# Single-residue swaps in a nanobody against a Bacteroidales PIN-family toxin

The surface covered by the binder lay mostly near the target's C terminus, where a short strand, an arginine-bearing helix and neighbouring loops formed a patch of mixed hydrophobic and charged character. The target was the PIN-family toxin component of a Bacteroidales toxin-antitoxin system, or possibly one domain of it, and the binder was a 113-residue nanobody. Nothing was measured in the laboratory: all structures and outcomes were computed.

Target sequence: MRVYLDTNILAFLVGQDKGESISRDVMELLQDYEVVLLSSAVCFQELVHLVQIGKLRRPDCRDVGKAAAEALQVLEDYGIKMMPVSEKHIRRLVELPLYEDHRDPNDRLIIAQAICDRIPLVSSDQKFVRYGRYGLELIFNRR

Starting nanobody: DVQLVESGGGLVQPGGSLRLSCAASESIFRLFQMAWYRQGPGEQRELVAVISADGTTDYADSVKGRFTISRDNAKNMVYLLMSNLRPEDTAVYYCNRVRYSPWGQGTQVTVSS

Predicted structure:
């Protein structure tokens, strides 16, 4: 089984000071050697941004310029493959509705990519549930 | 080997109520959002309700306010409470996780006077 991990799951794996938690069910999924762990390049970009602006702290890192590279190394050590965004993902995004309370362009692109690639997305965001009507296979992380 | 078993359908008068049940295998159910679909005569299967593992729901506009999806994670069960039923709700109802290929046999709901 292949799964996409959203940015908050990546942040849990690399950070020490965060509000995100991983349920037992999702943790078992992350530790299953038969599961291929993937994440969108958009999620990786968001992660790097969070580290660089100081919203996601790396323990024992004295050089802010190196903290993002260390975060990427941690994700690589977990075996998480970065998946590129392509034209087909952008075209799928056109077909998604724009909800008044969910306008985040990165979230919508991550969702479109998961739908297009037919790969389940792991997320804690309850706003993603309604995209099931558009083919999103959501694995919900219960906090 | 049976992974999805729908039940609770029947013949009901307009304005009536029914409660559908779905037993699912743990491998289909445990991590995934589950949905109810329906397929009317000559129509494509459509998603009418979806529920995440934490109980967050969404509904098709045609059933919003009349249908309630729920799940029992301990029993791997999904339910659809249908109220104020209309003739256009007549269909075979299926449960599944979103975008899963194997389907159950479904359960027939017929709304007629």
């Amino acid at each position: 089984m292949r799964v996409y991990l959203d940015t908050n799951i990546l942040a849990f794996l690399v950070g020490q000071d965060k509000g995100e938690s991983i349920s037992r069910d999702v943790m078992e999924l992350l530790q299953d050697y038969e599961v291929v762990l993937l994440s969108s390049a958009v999620c990786f970009q968001e992660l790097v941004h969070l580290v660089q602006i100081g919203k996601l702290r790396r323990p024992d890192c004295r050089d802010v310029g190196k903290a993002a590279a260390e975060a990427l190394q941690v994700l690589e050590d977990y075996g998480i493959k970065m998946m590129p965004v392509s034209e087909k993902h952008i075209r799928r995004l056109v077909e998604l509705p724009l909800y008044e309370d969910h306008r985040d362009p990165n979230d919508r692109l991550i969702i479109a990519q998961a739908i297009c690639d037919r790969i389940p997305l792991v997320s804690s965001d309850q706003k993603f549930v309604r995209y099931g009507r558009y083919g999103l296979e959501l694995i919900f992380n219960r906090r | 080997d049976v992974q999805l078993v729908e039940s609770g359908g029947g013949l009901v008068q307009p304005g009536g109520s029914l409660r559908l049940s779905c037993a699912a295998s743990e491998s289909i159910f445990r991590l995934f959002q589950m949905a109810w679909y329906r397929q009317g005569p000559g129509e494509q299967r459509e998603l009418v309700a979806v529920i995440s593992a934490d109980g967050t729901t969404d509904y098709a506009d045609s059933v919003k306010g009349r249908f309630t999806i729920s799940r029992d994670n301990a029993k791997n069960m999904v339910y659809l409470l249908m109220s104020n039923l209309r003739p256009e709700d007549t269909a075979v109802y299926y449960c599944n996780r979103v975008r899963y290929s194997p389907w159950g046999q479904g359960t027939q709901v017929t709304v007629s006077s």

Residues are numbered sequentially along each chain, not by an antibody scheme. In the starting model, the nanobody's first binding loop (CDR1) lay against the target's Asp25 helix and its Leu138–Phe140 strand segment. CDR2 faced the target helix running through Gln126 and Arg133, and CDR3 reached the target's Ile115, Arg118 and Gly135. Each candidate carried one swap and was compared with the working design, the best sequence up to that point.

## D54G

The predicted interface for D54G was worse than that of the working design. Asp54, in CDR2, had hydrogen-bonded to the target's Gln126 and rested against its Phe140 and Arg142. Glycine has no side chain to do either, and it makes a loop more flexible. The candidate could not be placed reliably on the target, so these remained possible causes only. Asp54 was kept.

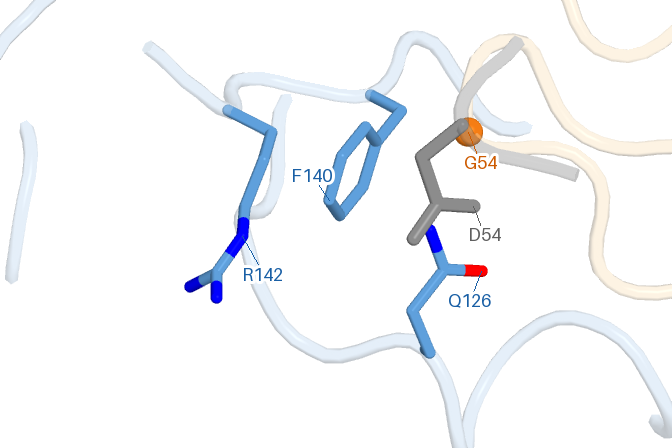
D54G near the target's Gln126, Phe140 and Arg142, with the old side chain in gray, the new one in orange and target residues in blue. Each close-up shows one of several predicted models, with close polar atoms joined by dashes; the text follows the consensus of the predictions, so the two can differ.

## R99T

The R99T candidate was predicted to bind far less avidly than the working design and was set aside. Arg99, in CDR3, had hydrogen-bonded to the backbone of the target's Ile115 and lain along its Arg118, Gly135 and Glu137, despite the nearby positive charges of Arg92 and Arg118. No dependable binding mode emerged with threonine. The reach and hydrogen bond of arginine were probably worth more than any relief from charge repulsion.

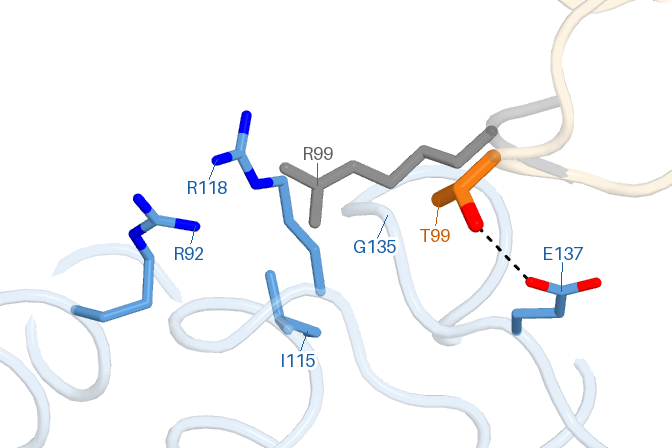
R99T with the target's Arg92, Ile115, Arg118, Gly135 and Glu137.

## T56V

With T56V, computed affinity fell sharply, and the swap was dropped. Thr56, in CDR2, had hydrogen-bonded to the target's Gln126 while packing against that residue and Val129. Valine is nearly the same shape but has a methyl group in place of the hydroxyl. The candidate's position on the target was uncertain, but so large a loss from so small a change suggested that the hydroxyl mattered.

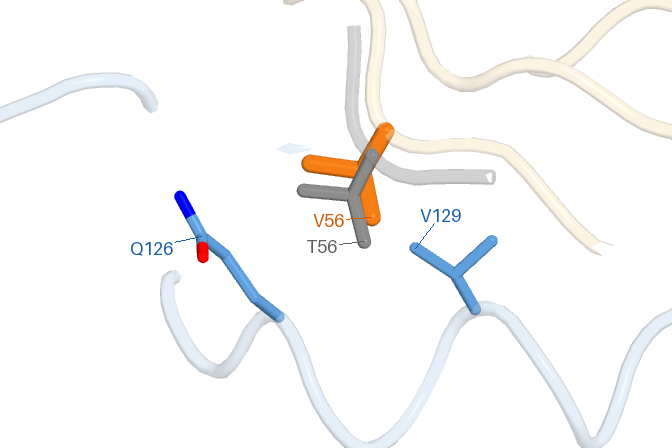
T56V beside the target's Gln126 and Val129.

## S52D

The modelled interface for S52D was much poorer than that of the working design. Ser52, in CDR2, had sat against the target's Val129 and Phe140, and the aspartate candidate found no convincing placement. A larger, charged group between two hydrophobic side chains would have to shed water with little in return, which may explain the loss. The swap was not retained.

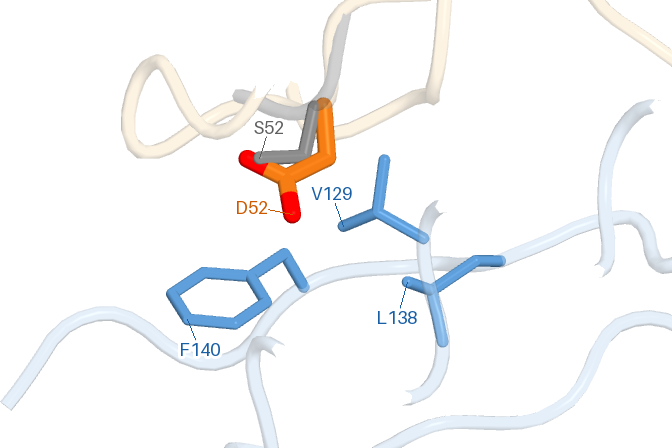
S52D, laid onto the earlier design's pose, with the target's Val129, Leu138 and Phe140.

## T57A

The T57A candidate was expected to bind more avidly and became the working design. Position 57, in CDR2, only grazed the target's Val129, whether as threonine or alanine. The contact changes were in CDR3, where Val98 exchanged the target's Gly132 for Glu137 and Arg99 added packing against Ile115. The smaller side chain may have let the nanobody settle slightly differently, but its own contacts did not explain the gain.

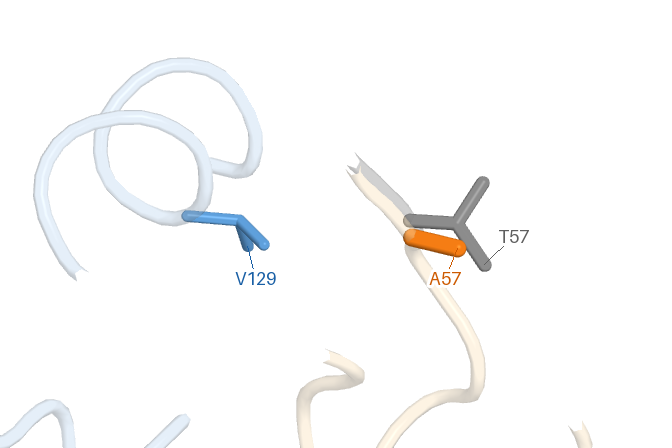
T57A next to the target's Val129.

## A53S

With A53S, predicted affinity roughly matched that of the working design. Ala53, in CDR2, had brushed the target's Phe140, and serine brushed both Phe140 and Arg142. The added hydroxyl formed no hydrogen bond to the target, consistent with a tolerant position at the edge of the interface. The working design was left unchanged.

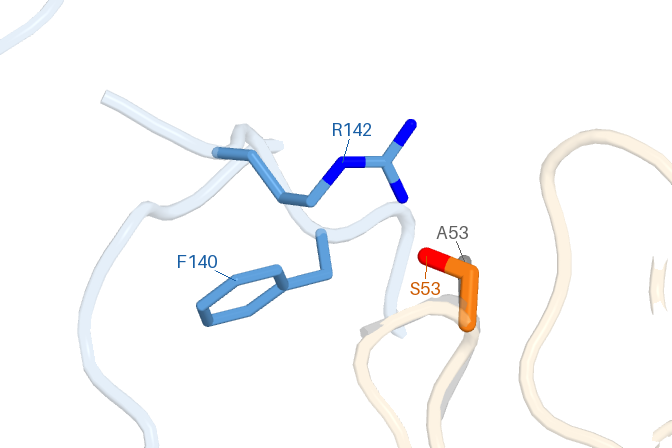
A53S near the target's Phe140 and Arg142.

## D54P

The computed interface for D54P was worse than that of the working design. Proline preserved the packing that the nanobody's Asp54 had made against the target's Phe140 but lost the hydrogen bond to Gln126. Because flexible glycine and rigid proline both fared worse, the missing polar group was a simpler explanation than loop mobility. Asp54 again stayed.

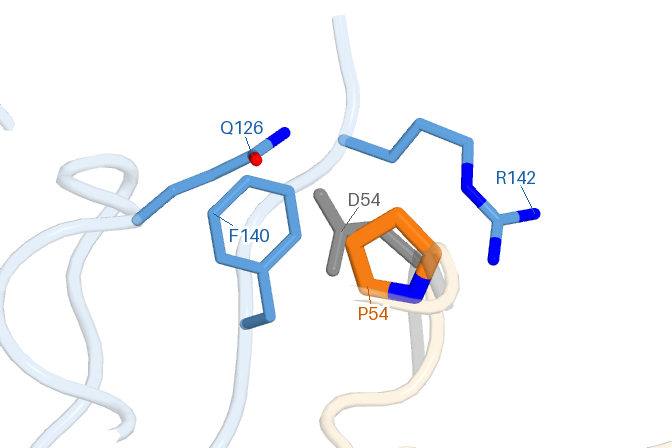
D54P with the target's Gln126, Phe140 and Arg142.

## R97K

The R97K candidate was predicted to bind much more weakly and was discarded. Arg97, in CDR3, had made no persistent contact with the target, and the lysine candidate gave no trustworthy complex, so contacts could not account for the result. Lysine keeps the charge but offers fewer hydrogen bonds, and arginine may have been supporting the shape of the loop.

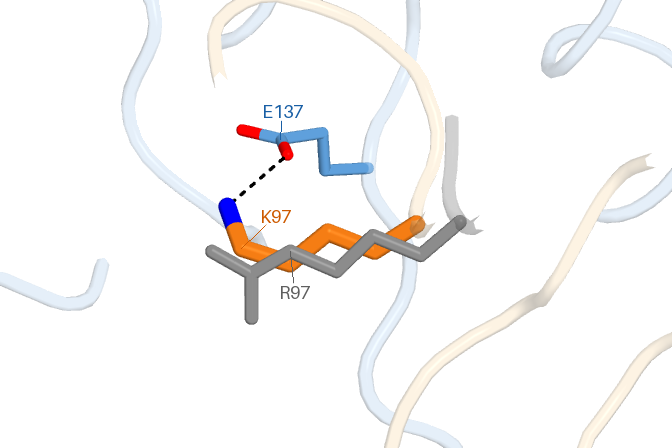
R97K and the target's Glu137.

## D58N

With D58N, expected affinity dropped steeply. In the working design, Asp58 of CDR2 lay against the target's Arg130 and formed a salt bridge with Arg133. Asparagine is similar in size but neutral, and with it the binding mode became uncertain. The negative charge therefore appeared to be what suited this basic face of the helix, and Asp58 was retained.

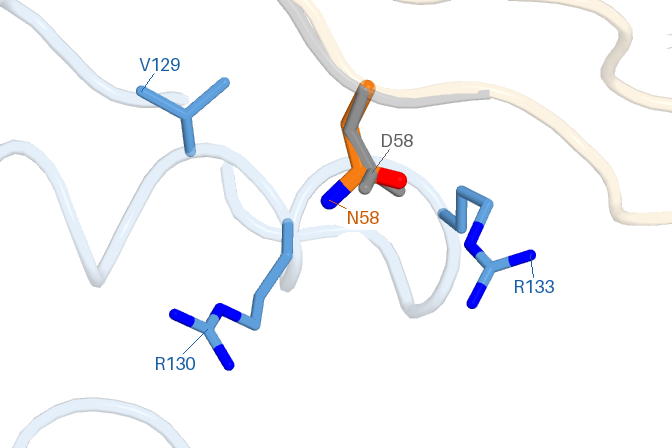
D58N, laid onto the earlier design's pose, with the target's Val129, Arg130 and Arg133.

## S52A

The predicted interface for S52A was better than that of the working design. After T57A, the nanobody's Ser52 had made only glancing contact with the target's Val129 and Phe140. Alanine packed against both, although Val98 in CDR3 lost its contact with the target's Glu137. Together with the aspartate result, this suggested a site suited to a small, nonpolar side chain. The swap was carried forward alongside T57A.

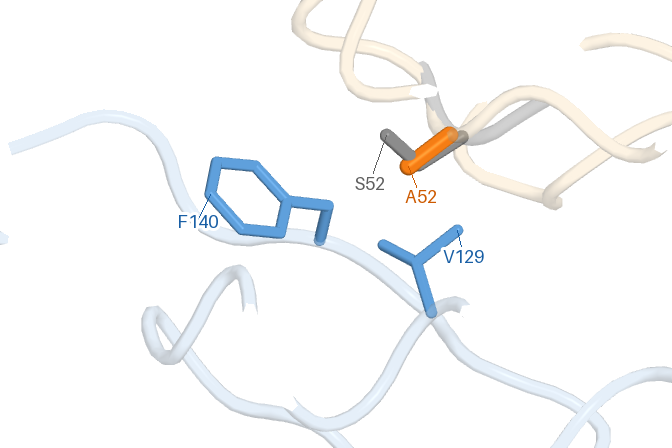
S52A beside the target's Val129 and Phe140.

## A53S revisited

The A53S candidate, now built on Ala52 and Ala57, was expected to bind more avidly and became the working design. Alanine and serine at position 53 both touched the target's Phe140 only lightly, so the contacts offered no explanation. The same swap had been neutral next to Ser52, which suggested that its effect depended on the neighbouring residue, perhaps through the conformation of CDR2.

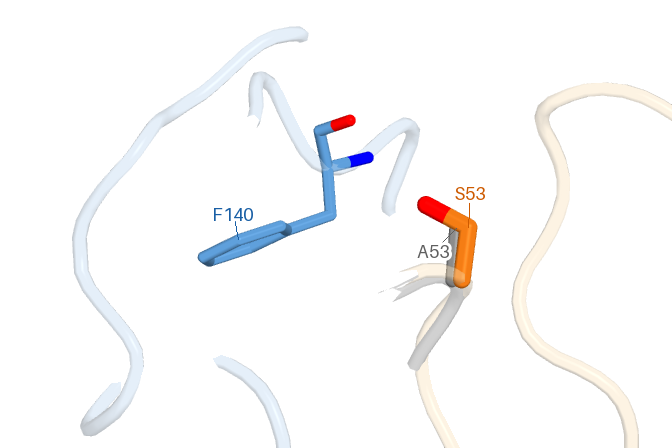
A53S near the target's Phe140.

## D54Y

With D54Y, computed affinity fell far below that of the working design. Tyrosine kept the contact with the target's Phe140, added one with Arg142 and hydrogen-bonded to Asp25, while the nanobody's Val98 regained the target's Gly132. The hydrogen bond from position 54 to Gln126 was lost, however, and the new contacts apparently did not compensate. None of the three replacements had matched aspartate, which remained in place.

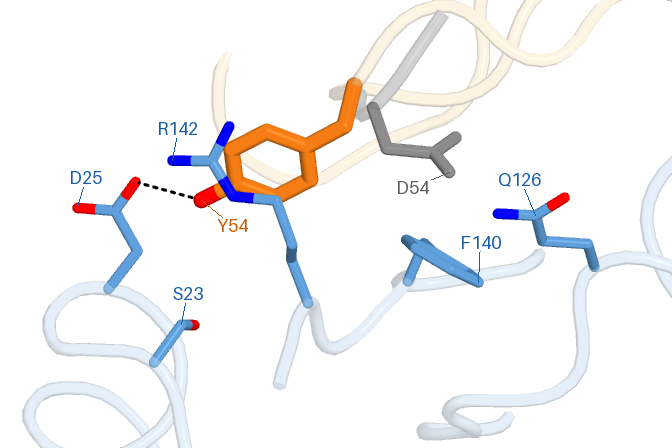
D54Y with the target's Ser23, Asp25, Gln126, Phe140 and Arg142.

## Y100R

The modelled interface for Y100R was far worse than that of the working design. Tyr100, in CDR3, had no lasting contact with the target, whereas arginine formed a salt bridge with its Glu137. Meanwhile, in CDR2, Ala52 lost its packing against the target's Phe140 and Thr56 its packing against Gln126. The new ion pair may have come at the cost of shifting the nanobody away from better contacts. Tyr100 was kept.

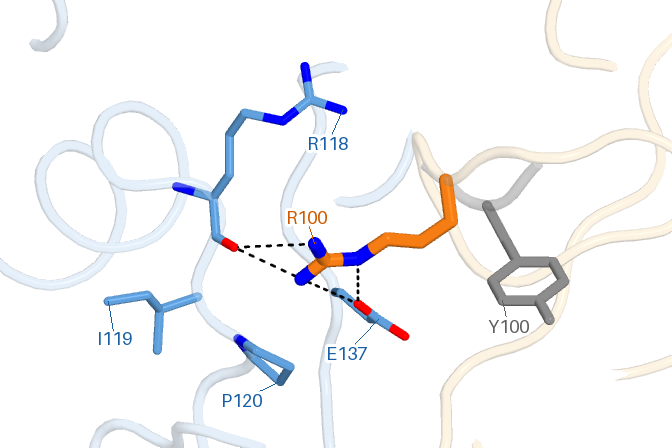
Y100R with the target's Arg118, Ile119, Pro120 and Glu137.

## V50E

The V50E candidate was predicted to bind far less avidly and was not pursued. Val50, in CDR2, had just reached the target's Val129, and the glutamate candidate could not be positioned with confidence. Although the target's Arg133 was nearby, a longer, charged side chain may have been too costly to bury beside Val129, or may have disturbed the nanobody itself.

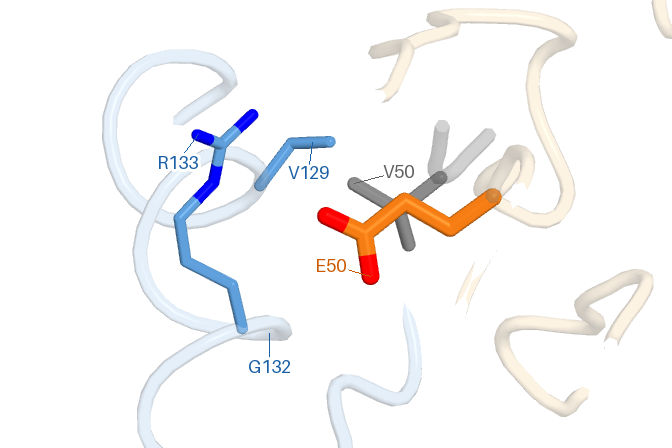
V50E near the target's Val129, Gly132 and Arg133.

## Q33M

With Q33M, predicted affinity was about level with that of the working design, so the swap was not adopted. Gln33, in CDR1, had hydrogen-bonded to the backbone of the target's Leu136 and packed against Leu138. Methionine gave up that bond but packed against Val129, Glu137 and Leu138, and the backbone-to-backbone hydrogen bond with Leu138 persisted.

Nearby, the nanobody's Leu31 traded the target's Ile139 for Leu29, its Phe32 traded Pro120 for Met1 and Glu137, and its Arg99 lost packing against Ile115. The gains and losses seemed to cancel.

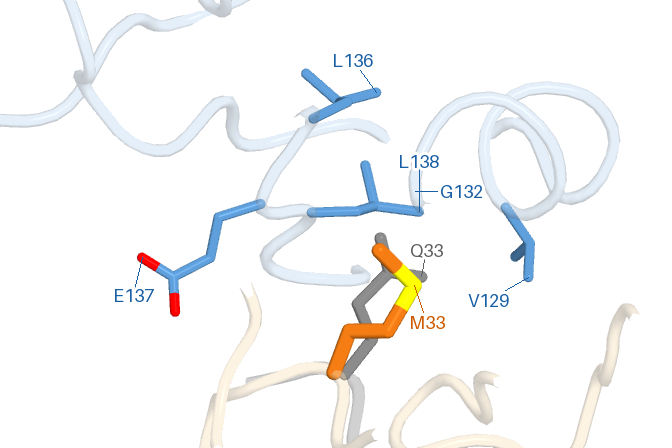
Q33M with the target's Val129, Gly132, Leu136, Glu137 and Leu138.

## Final design

The best design overall combined T57A, S52A and A53S, all in CDR2. It was predicted to bind far better than the starting nanobody, although its modelled interface was only moderately confident.

Final nanobody: DVQLVESGGGLVQPGGSLRLSCAASESIFRLFQMAWYRQGPGEQRELVAVIASDGTADYADSVKGRFTISRDNAKNMVYLLMSNLRPEDTAVYYCNRVRYSPWGQGTQVTVSS

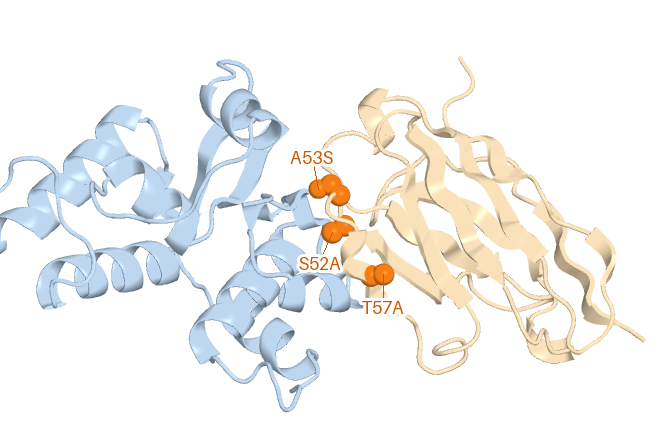
The final complex, with the target in pale blue, the nanobody in pale orange and the side chains that differ from the start as orange spheres.

## What the predictions favored for this target

The predictions favored a CDR2 matched closely to the target's helix: Asp54 and the hydroxyl of Thr56 hydrogen-bonding to Gln126, a negative charge at position 58 facing Arg130 and Arg133, and a small nonpolar residue at position 52 against Val129 and Phe140. Alanine was preferred to threonine at position 57, and serine at position 53 helped only once Ala52 was present. In CDR3, the long side chain of Arg99 was favored, reaching the target's Ile115 backbone.

CDR1 paired its backbone with the target's Leu138 at position 33, where glutamine and methionine served about equally. The nanobody's Arg30 formed a salt bridge with the target's Asp25, and its Leu31, Phe32, Leu47 and Val98 supplied packing, but none of these was varied.

The models argued against acidic residues at nanobody positions 50 and 52, removal of the polar groups facing Gln126, neutralizing Asp58 and shortening Arg99. They also disfavored lysine at position 97 and arginine at position 100, even though neither original residue made steady contact with the target.